# Antibody Fv variants against Arabidopsis DABB1

The target was the stress-response A/B barrel domain of DABB1 from Arabidopsis thaliana.

Target sequence: VEHVVLFKLNDDDVDSGKINSMVNGINELVNLDQVLHLYCGSIHRLITTTASDFTHVLHSRYRSKEDLNAYAIHPDHVRVVKESESIREDIMAVDW

Starting Fv, numbered sequentially along each chain: VH: QITLKESGPTLVKPTQTLTLTCTFSGFSLTTSFMGVSWIRQPPGKALEWLASIYWNDAKVYNPSLKSRLTVTKDTSKNQVVLTMTNMDPVDTATYYCARTDYLDLDYWGQGTLVTVSS VL: DIQMTQSPSSLSTSVGDRVTITCRASQDIDKYVAWYQQKPGKAPKLLIYDSDKLQSGVASRFSGSGSGTDFTFTISSLQPEDVATYFCQQTLSYPPTFGQGTKLEIK

A model of the two together, with the target as the first chain:
């Protein structure tokens, strides 16, 4: 199962250190047993027909939907989500 | 008003399978990281977490009991079901279900005492 | 598994007294501790989460503090309805584990 998330981050965040902390925290999740592949980074180019301020992307891969769901409630993942909540304005997620 | 209630048998013989149902109202398991947990308390002893089931159907079990436990949900009925196999007198306890905001147990059912004896 | 060691195991004191209960984790759990009240014959009730945050609807005489391995739960002025057993719980990781409890009584 492929998992892709686009992040729209808060414009009012003048401290880019919080964004770097989120990205680094997400990238450390690659070490979880459920994760086959994971990378988070800046979007190089976004092509859309609507105005959109998504700036960052996560791509990860899992053996199954069950492993993706177990990843979602893993303590390390939950802590990253909670710690980055204040800077996340919106997300788009796709699984295939 | 958020409520949870445990139902099932109160007397079980050794080796039998226990099935408990948690029926809840005032919330649904659709919010991220929301779940229902099962906890037991032997008479006069500490609380012991058994299992949790989350909005995304992820399930986590106490490692010491994992081979004996199954937890399932029916979101349309606001129910969670715990099954525990091969019951033994040491499993005599009050069994609770509780709403779980990740690992915080913010609302509890009243509990049901399950006695395991011949 | 993270062990939670709670003290004292029982406490008898007077209405109006300040009550302090401590909980020690076997490893660093940051701020991830919850405190529960269990009145006789009743289910536990969440009072404090994330070490020092008061659950909605809980009286302000209850408070918590601490981080790392050492945590404290306080009742600023004991009331008759506070007769109960109090438990800590680590909320950092699976399996969530509980202290043995402190039975609080009034003299």
């Amino acid at each position: 199962v492929e998992h892709v998330v686009l992040f729209k981050l808060n414009d009012d965040d003048v401290d880019s250190g919080k964004i770097n902390s989120m990205v680094n925290g997400i990238n450390e999740l690659v070490n979880l047993d459920q994760v086959l592949h994971l990378y988070c980074g800046s979007i190089h180019r976004l092509i859309t027909t609507t105005a959109s301020d998504f700036t960052h992307v996560l791509h990860s891969r899992y053996r199954s939907k069950e492993d993706l769901n177990a990843y979602a409630i893993h303590p390390d993942h939950v802590r990253v989500v909670k710690e980055s909540e204040s800077i996340r304005e919106d997300i788009m997620a796709v699984d295939w | 008003q958020i409520t949870l209630k445990e139902s099932g048998p109160t007397l079980v013989k050794p080796t039998q399978t226990l099935t408990l149902t948690c029926t809840f109202s005032g919330f649904s398991l659709t919010t991220s990281f929301m779940g229902v947990s099962w906890i037991r308390q032997p008479p006069g002893k500490a609380l012991e977490w058994l299992a949790s089931i989350y909005w995304n159907d992820a399930k986590v079990y106490n490692p010491s009991l994992k081979s004996r436990l199954t937890v399932t949900k029916d979101t349309s009925k606001n129910q969670v079901v715990l099954t525990m196999t091969n019951m033994d007198p040491v499993d005599t306890a009050t069994y609770y279900c509780a709403r779980t905001d990740y690992l915080d147990l913010d609302y509890w059912g009243q509990g049901t005492l399950v006695t395991v004896s011949s | 598994d993270i062990q939670m060691t709670q003290s004292p195991s029982s406490l008898s004191t007077s209405v109006g007294d300040r009550v302090t209960i401590t909980c020690r984790a076997s490893q660093d759990i940051d701020k991830y501790v919850a405190w529960y009240q269990q009145k006789p014959g009743k289910a536990p009730k969440l009072l404090i989460y994330d070490s020092d945050k008061l659950q909605s609807g809980v009286a302000s005489r209850f408070s918590g503090s601490g981080s790392g391995t050492d945590f404290t739960f306080t009742i600023s002025s004991l009331q008759p309805e506070d007769v109960a057993t109090y438990f800590c719980q680590q909320t950092l990781s699976y399996p969530p584990t509980f202290g043995q409890g402190t039975k609080l009584e009034i003299k």

Every effect reported here rests on a computed assessment of a predicted structure, and nothing was measured.

## CDR-H2 and CDR-L3 near target Asn69 and Pro75

The first trial swapped VH asparagine 56 to threonine. In CDR-H2, Asn56 lay against target Asn69 and formed hydrogen bonds involving the backbone of each residue. Built from the starting design, the variant was predicted to be a far weaker binder. It could not be placed reliably on the target. Threonine is shorter and branches near the backbone, so it may have been unable to reproduce the geometry of those bonds.

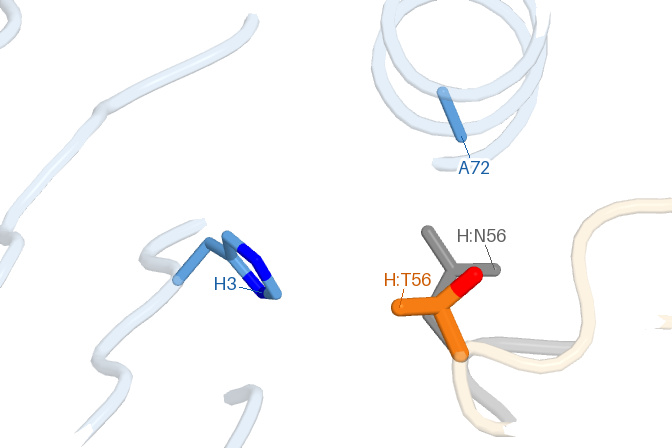
VH asparagine 56 (gray) to threonine (orange), with target His3 and Ala72 (blue) and the old binder laid onto the new pose. Each close-up shows one of several predicted models, with close polar atoms joined by dashes; some don't hold up in repeat predictions, and the text doesn't count them.

The second trial changed VL tyrosine 94 to arginine in CDR-L3, where the tyrosine rested on target Pro75. Predicted binding deteriorated sharply, and the new arrangement was too uncertain for contacts to be assigned. Aromatic rings pack well against proline, and a flexible, charged side chain was probably a poor substitute.

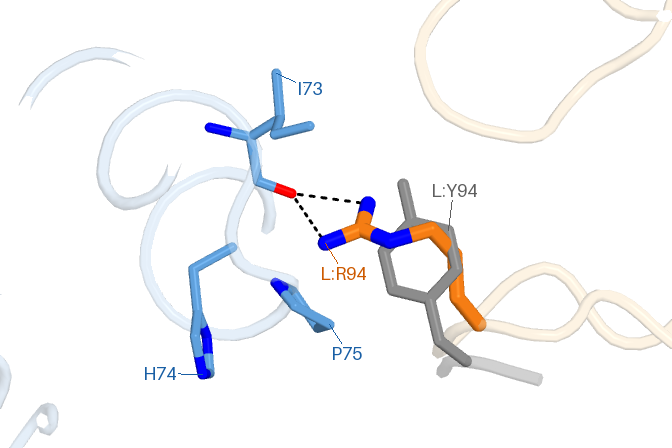
VL tyrosine 94 to arginine, shown with target Ile73, His74 and Pro75.

The third trial returned to the partner of target Asn69, swapping VH asparagine 56 to histidine. With histidine in place, the Fv was predicted to fall far short of the starting design, which remained the current lead. No dependable binding mode emerged. Histidine and threonine can both form hydrogen bonds, so the site appeared to depend on the size and shape of asparagine as well as its polarity.

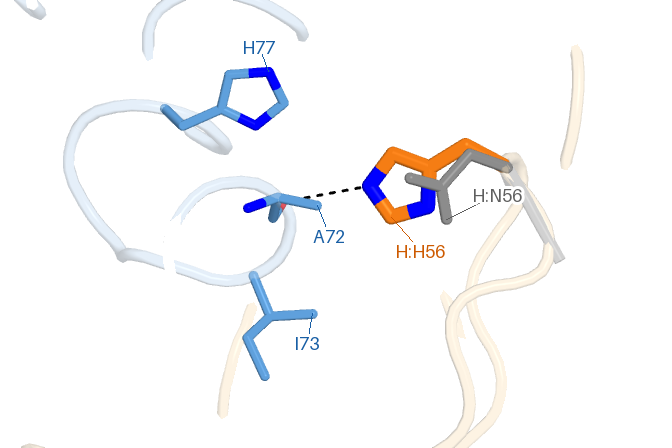
VH asparagine 56 to histidine, with target Ala72, Ile73 and His77 and the old binder overlaid on the new pose.

## VH positions outside the contact surface

The fourth trial swapped VH leucine 105 to isoleucine, at a CDR-H3 position with no consistent target contact. The variant was computed to be neither stronger nor weaker than the current lead and was not kept. Ile105 also made no lasting contact, although VL Tyr32 gained a hydrogen bond to target Glu83. Exchanging similar hydrophobic residues away from the target probably disturbed little.

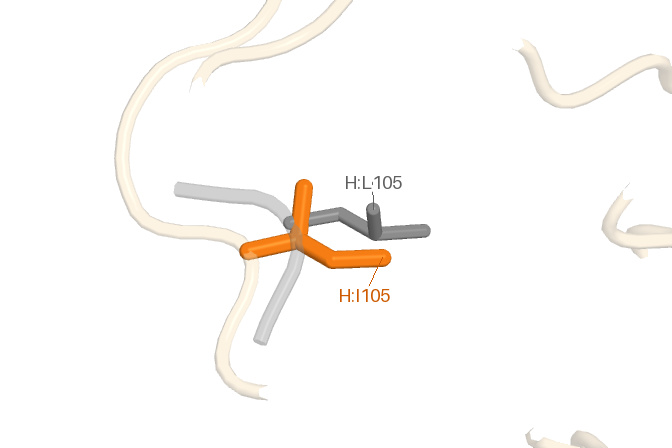
VH leucine 105 to isoleucine, with no target residue near enough to draw.

The fifth trial combined three VH swaps: threonine 30 to serine and valine 36 to isoleucine in CDR-H1, and threonine 100 to valine in CDR-H3. None of the original residues steadily touched the target. Modelled binding deteriorated greatly, and the swaps were dropped. The placement of the Fv became uncertain, and direct contacts did not explain the loss. One or more swaps may have altered the packing that supports the loops.

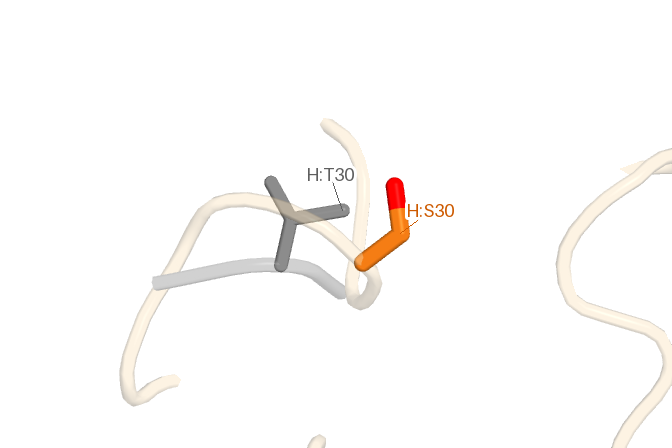
VH threonine 30 to serine, with the old binder overlaid on the new pose and no target residue within drawing range.

## CDR-H3 and the VL loops along the charged helix

The sixth trial changed VH tyrosine 102 to glutamine, VL tyrosine 32 to aspartate and VL leucine 92 to threonine. VH Tyr102 in CDR-H3 had covered target Pro75 and Val78. Target Arg79 had lain against VL Tyr32 in CDR-L1 and bonded to the backbone of VL Leu92 in CDR-L3. With these swaps, the Fv slightly underperformed the current lead in the prediction and was set aside.

VH Gln102 touched target Val78 and Lys82, with a backbone hydrogen bond to Lys82 and a further bond to Glu85. VL Asp32 formed a salt bridge with target Arg79, while VL Thr92 only grazed the surface. Elsewhere, VH Leu103 met target Pro75 and Val78, VH Asp104 paired with target Lys82, and VH Phe33 lost target Val78. The new contacts may have nearly offset the lost aromatic packing, but no swap was isolated.

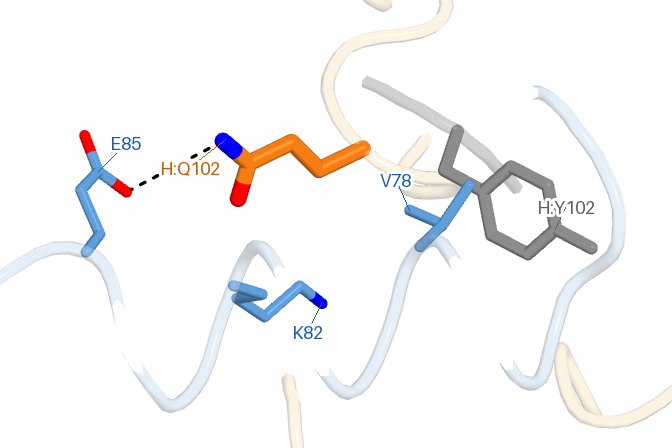
VH tyrosine 102 to glutamine, with target Val78, Lys82 and Glu85 and the old binder overlaid on the new pose.

The seventh trial swapped VH aspartate 101 to arginine in CDR-H3, where the aspartate had no regular target partner. The variant was predicted to be a far stronger binder and became the current lead. Arg101 formed a salt bridge with target Glu85, and neighboring VH Tyr102 gained packing against target Val81 and Lys82 and a hydrogen bond to Glu85. Reversing the charge probably turned repulsion from Glu85 into attraction and helped the loop settle against the helix.

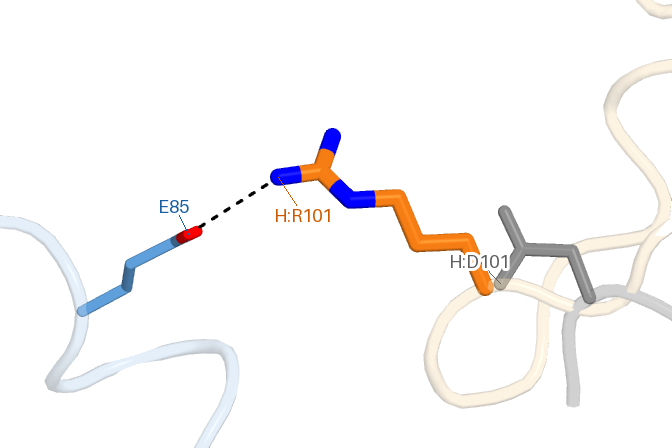
VH aspartate 101 to arginine, shown with target Glu85.

The eighth trial changed VH tyrosine 102 to lysine. The tyrosine now lay across target Val78, Val81, Lys82 and Glu85 and hydrogen-bonded to the last. Computed binding deteriorated steeply, leaving the current lead in place, and the modelled complex was unreliable. Lysine lacks the broad ring, and its charge may have been unfavorable between VH Arg101 and target Lys82.

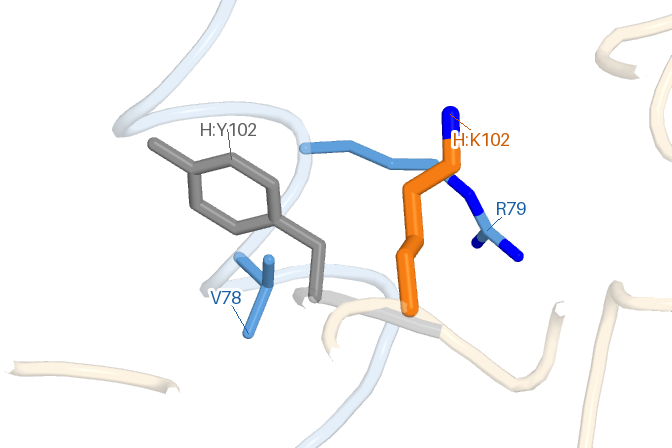
VH tyrosine 102 to lysine, with target Val78 and Arg79 and the old binder overlaid on the new pose.

The ninth trial swapped VL leucine 92 to glutamine, at the residue whose backbone bonded to target Arg79. With glutamine in place, the Fv was predicted to roughly match the current lead and was not adopted. The backbone bond persisted, and VL Tyr94 gained a hydrogen bond to the backbone of target Ile73, while VH Trp55 lost its packing on that residue. Neither leucine nor glutamine seemed to contribute much through its side chain.

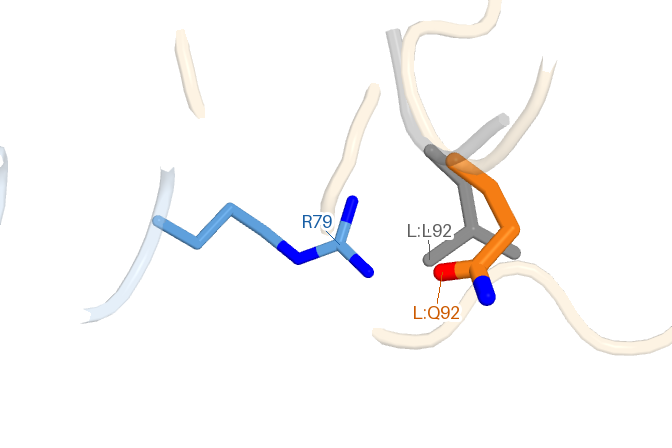
VL leucine 92 to glutamine, shown with target Arg79.

The tenth trial changed the same partner of target Arg79, this time from VL leucine 92 to tyrosine. The variant was modelled as the stronger binder and became the current lead. Tyr92 kept the backbone bond and also packed against Arg79, while target Pro75 gained contact with VL Ser93 and lost it with VH Leu103. A flat ring plausibly offered the arginine a surface that leucine, glutamine and threonine did not.

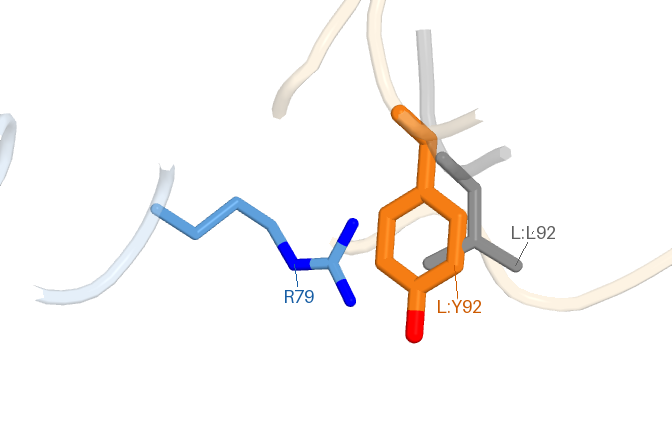
VL leucine 92 to tyrosine, shown with target Arg79.

The eleventh trial swapped VH tyrosine 102 to aspartate, VL tyrosine 32 to lysine and VL tyrosine 94 to isoleucine. VH Tyr102 had contacted target Val78, Val81, Lys82 and Glu85. VL Tyr32 had leaned on target Arg79 and bonded to Glu83, and VL Tyr94 had engaged target Pro75 and the Ile73 backbone. Predicted binding deteriorated severely, and none of the swaps was retained.

No trustworthy pose was obtained, and the loss could not be assigned to one swap. Besides removing three rings, the combination may have put like charges together: VH Asp102 near target Glu85, and VL Lys32 near target Arg79.

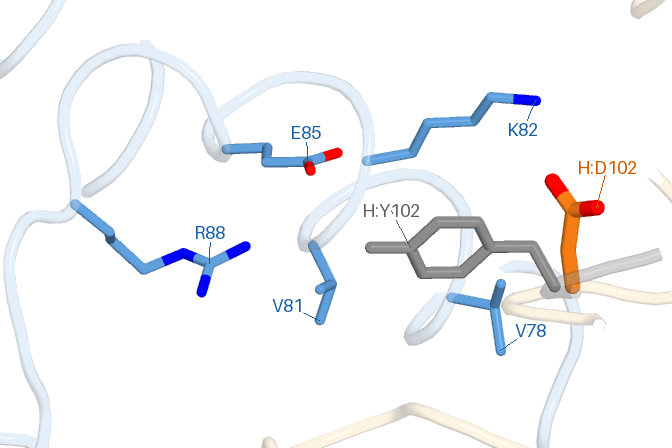
VH tyrosine 102 to aspartate, shown with target Val78, Val81, Lys82, Glu85 and Arg88.

## Aromatic positions in CDR-H1, CDR-H2 and CDR-L1

The twelfth trial made three VH swaps: phenylalanine 33 to methionine, tyrosine 54 to histidine and threonine 100 to isoleucine. Phe33 in CDR-H1 had touched target His77, Val78 and Val81, VH Tyr54 in CDR-H2 had touched target Ile73, and VH Thr100 had no stable contact. With all three in place, the Fv was predicted to outperform the current lead and replaced it.

VH Met33 kept target Val78 and Val81, VH His54 kept target Ile73, and VH Ile100 still had no steady partner. VH Trp55 gained target Ala72, and VH Leu103 gained target Pro75 and Arg79, as VL Ser93 left Pro75. The flexible methionine or the bulkier isoleucine may have seated the loops more closely, but their effects were not separated.

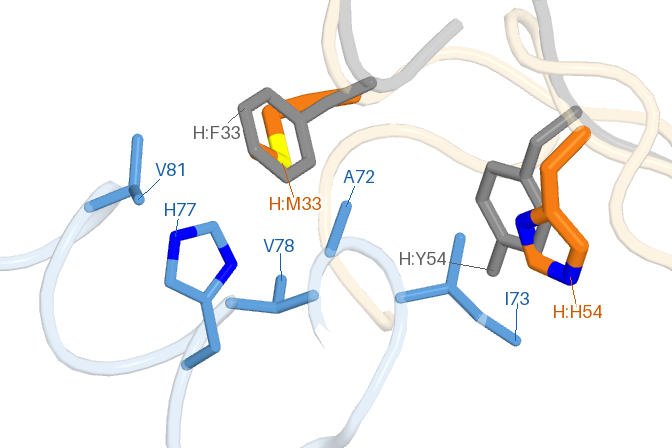
VH phenylalanine 33 to methionine and tyrosine 54 to histidine, shown with target Ala72, Ile73, His77, Val78 and Val81.

The thirteenth trial reverted VH histidine 54 to tyrosine, at the contact with target Ile73. The variant was predicted to be neither stronger nor weaker, so histidine stayed. Tyr54 also rested on Ile73, and VL Tyr94 gained packing and a hydrogen bond there, while VH Leu103 lost target Arg79. Either ring evidently served, which suggested that the preceding gain came from VH position 33, position 100 or both.

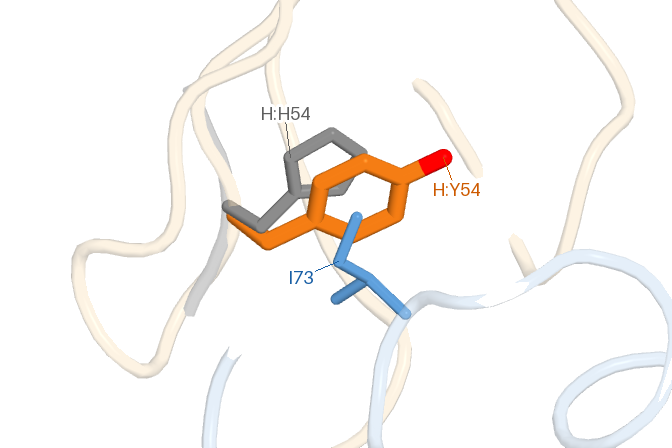
VH histidine 54 to tyrosine, shown with target Ile73.

The fourteenth trial swapped VL tyrosine 32 to isoleucine. The tyrosine had lain against target Arg79 and hydrogen-bonded to Glu83. Computed binding deteriorated slightly, and the swap was not kept. Ile32 still touched Arg79 but had no hydroxyl for Glu83, which also lost its salt bridge with VL Lys31. These missing polar contacts probably accounted for the small cost.

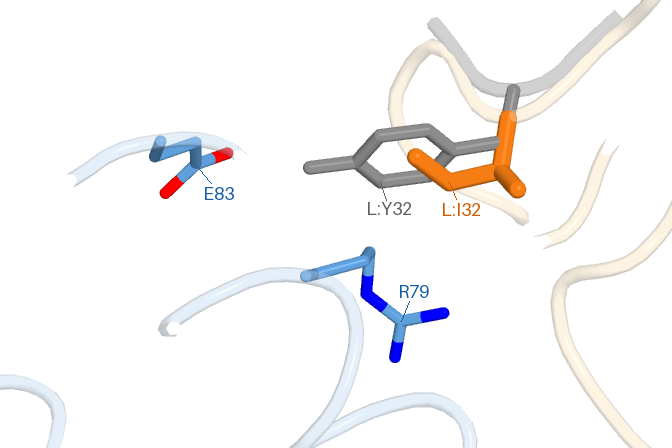
VL tyrosine 32 to isoleucine, shown with target Arg79 and Glu83.

## The whole interface

The best design overall came from the twelfth trial and was predicted to bind far more strongly than the start, with a confidently modelled interface. It carried VH Met33, His54, Ile100 and Arg101, together with VL Tyr92.

Final Fv: VH: QITLKESGPTLVKPTQTLTLTCTFSGFSLTTSMMGVSWIRQPPGKALEWLASIHWNDAKVYNPSLKSRLTVTKDTSKNQVVLTMTNMDPVDTATYYCARIRYLDLDYWGQGTLVTVSS VL: DIQMTQSPSSLSTSVGDRVTITCRASQDIDKYVAWYQQKPGKAPKLLIYDSDKLQSGVASRFSGSGSGTDFTFTISSLQPEDVATYFCQQTYSYPPTFGQGTKLEIK

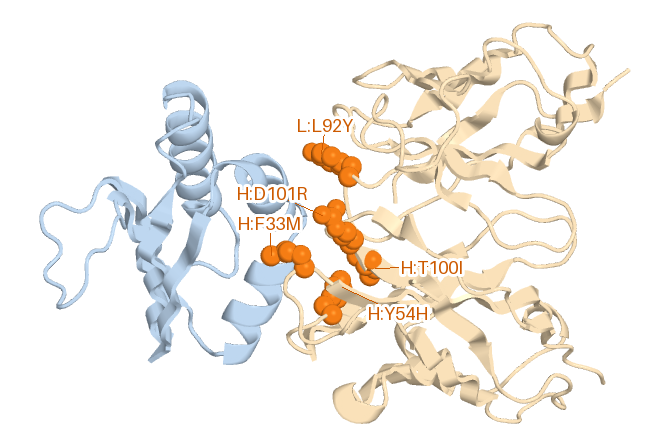
The final complex, with the target pale blue, the binder pale orange and side chains that differ from the start as orange spheres.

The predictions favored complementary charges along the target helix. The clearest case was VH Arg101 opposite target Glu85. VH Asp104 and VL Asp50 also paired with target Lys82, and VL Lys31 with target Glu83, although these positions were never varied.

They also favored asparagine at VH 56 against target Asn69, and tyrosines at VH 102 across target Val78 to Glu85, at VL 94 on target Pro75, and at VL 32 and 92 beside target Arg79. VL Tyr92 retained only its backbone bond in the final model, so the role of its ring remained uncertain. VH 33 presented a hydrophobic side chain to target Val78 and Val81, and VH 54 accepted histidine or tyrosine.

The predictions argued against threonine or histidine at VH 56, aspartate at VH 101, lysine at VH 102 and arginine at VL 94. They also cautioned against assuming that conservative swaps outside the contact surface are harmless in combination.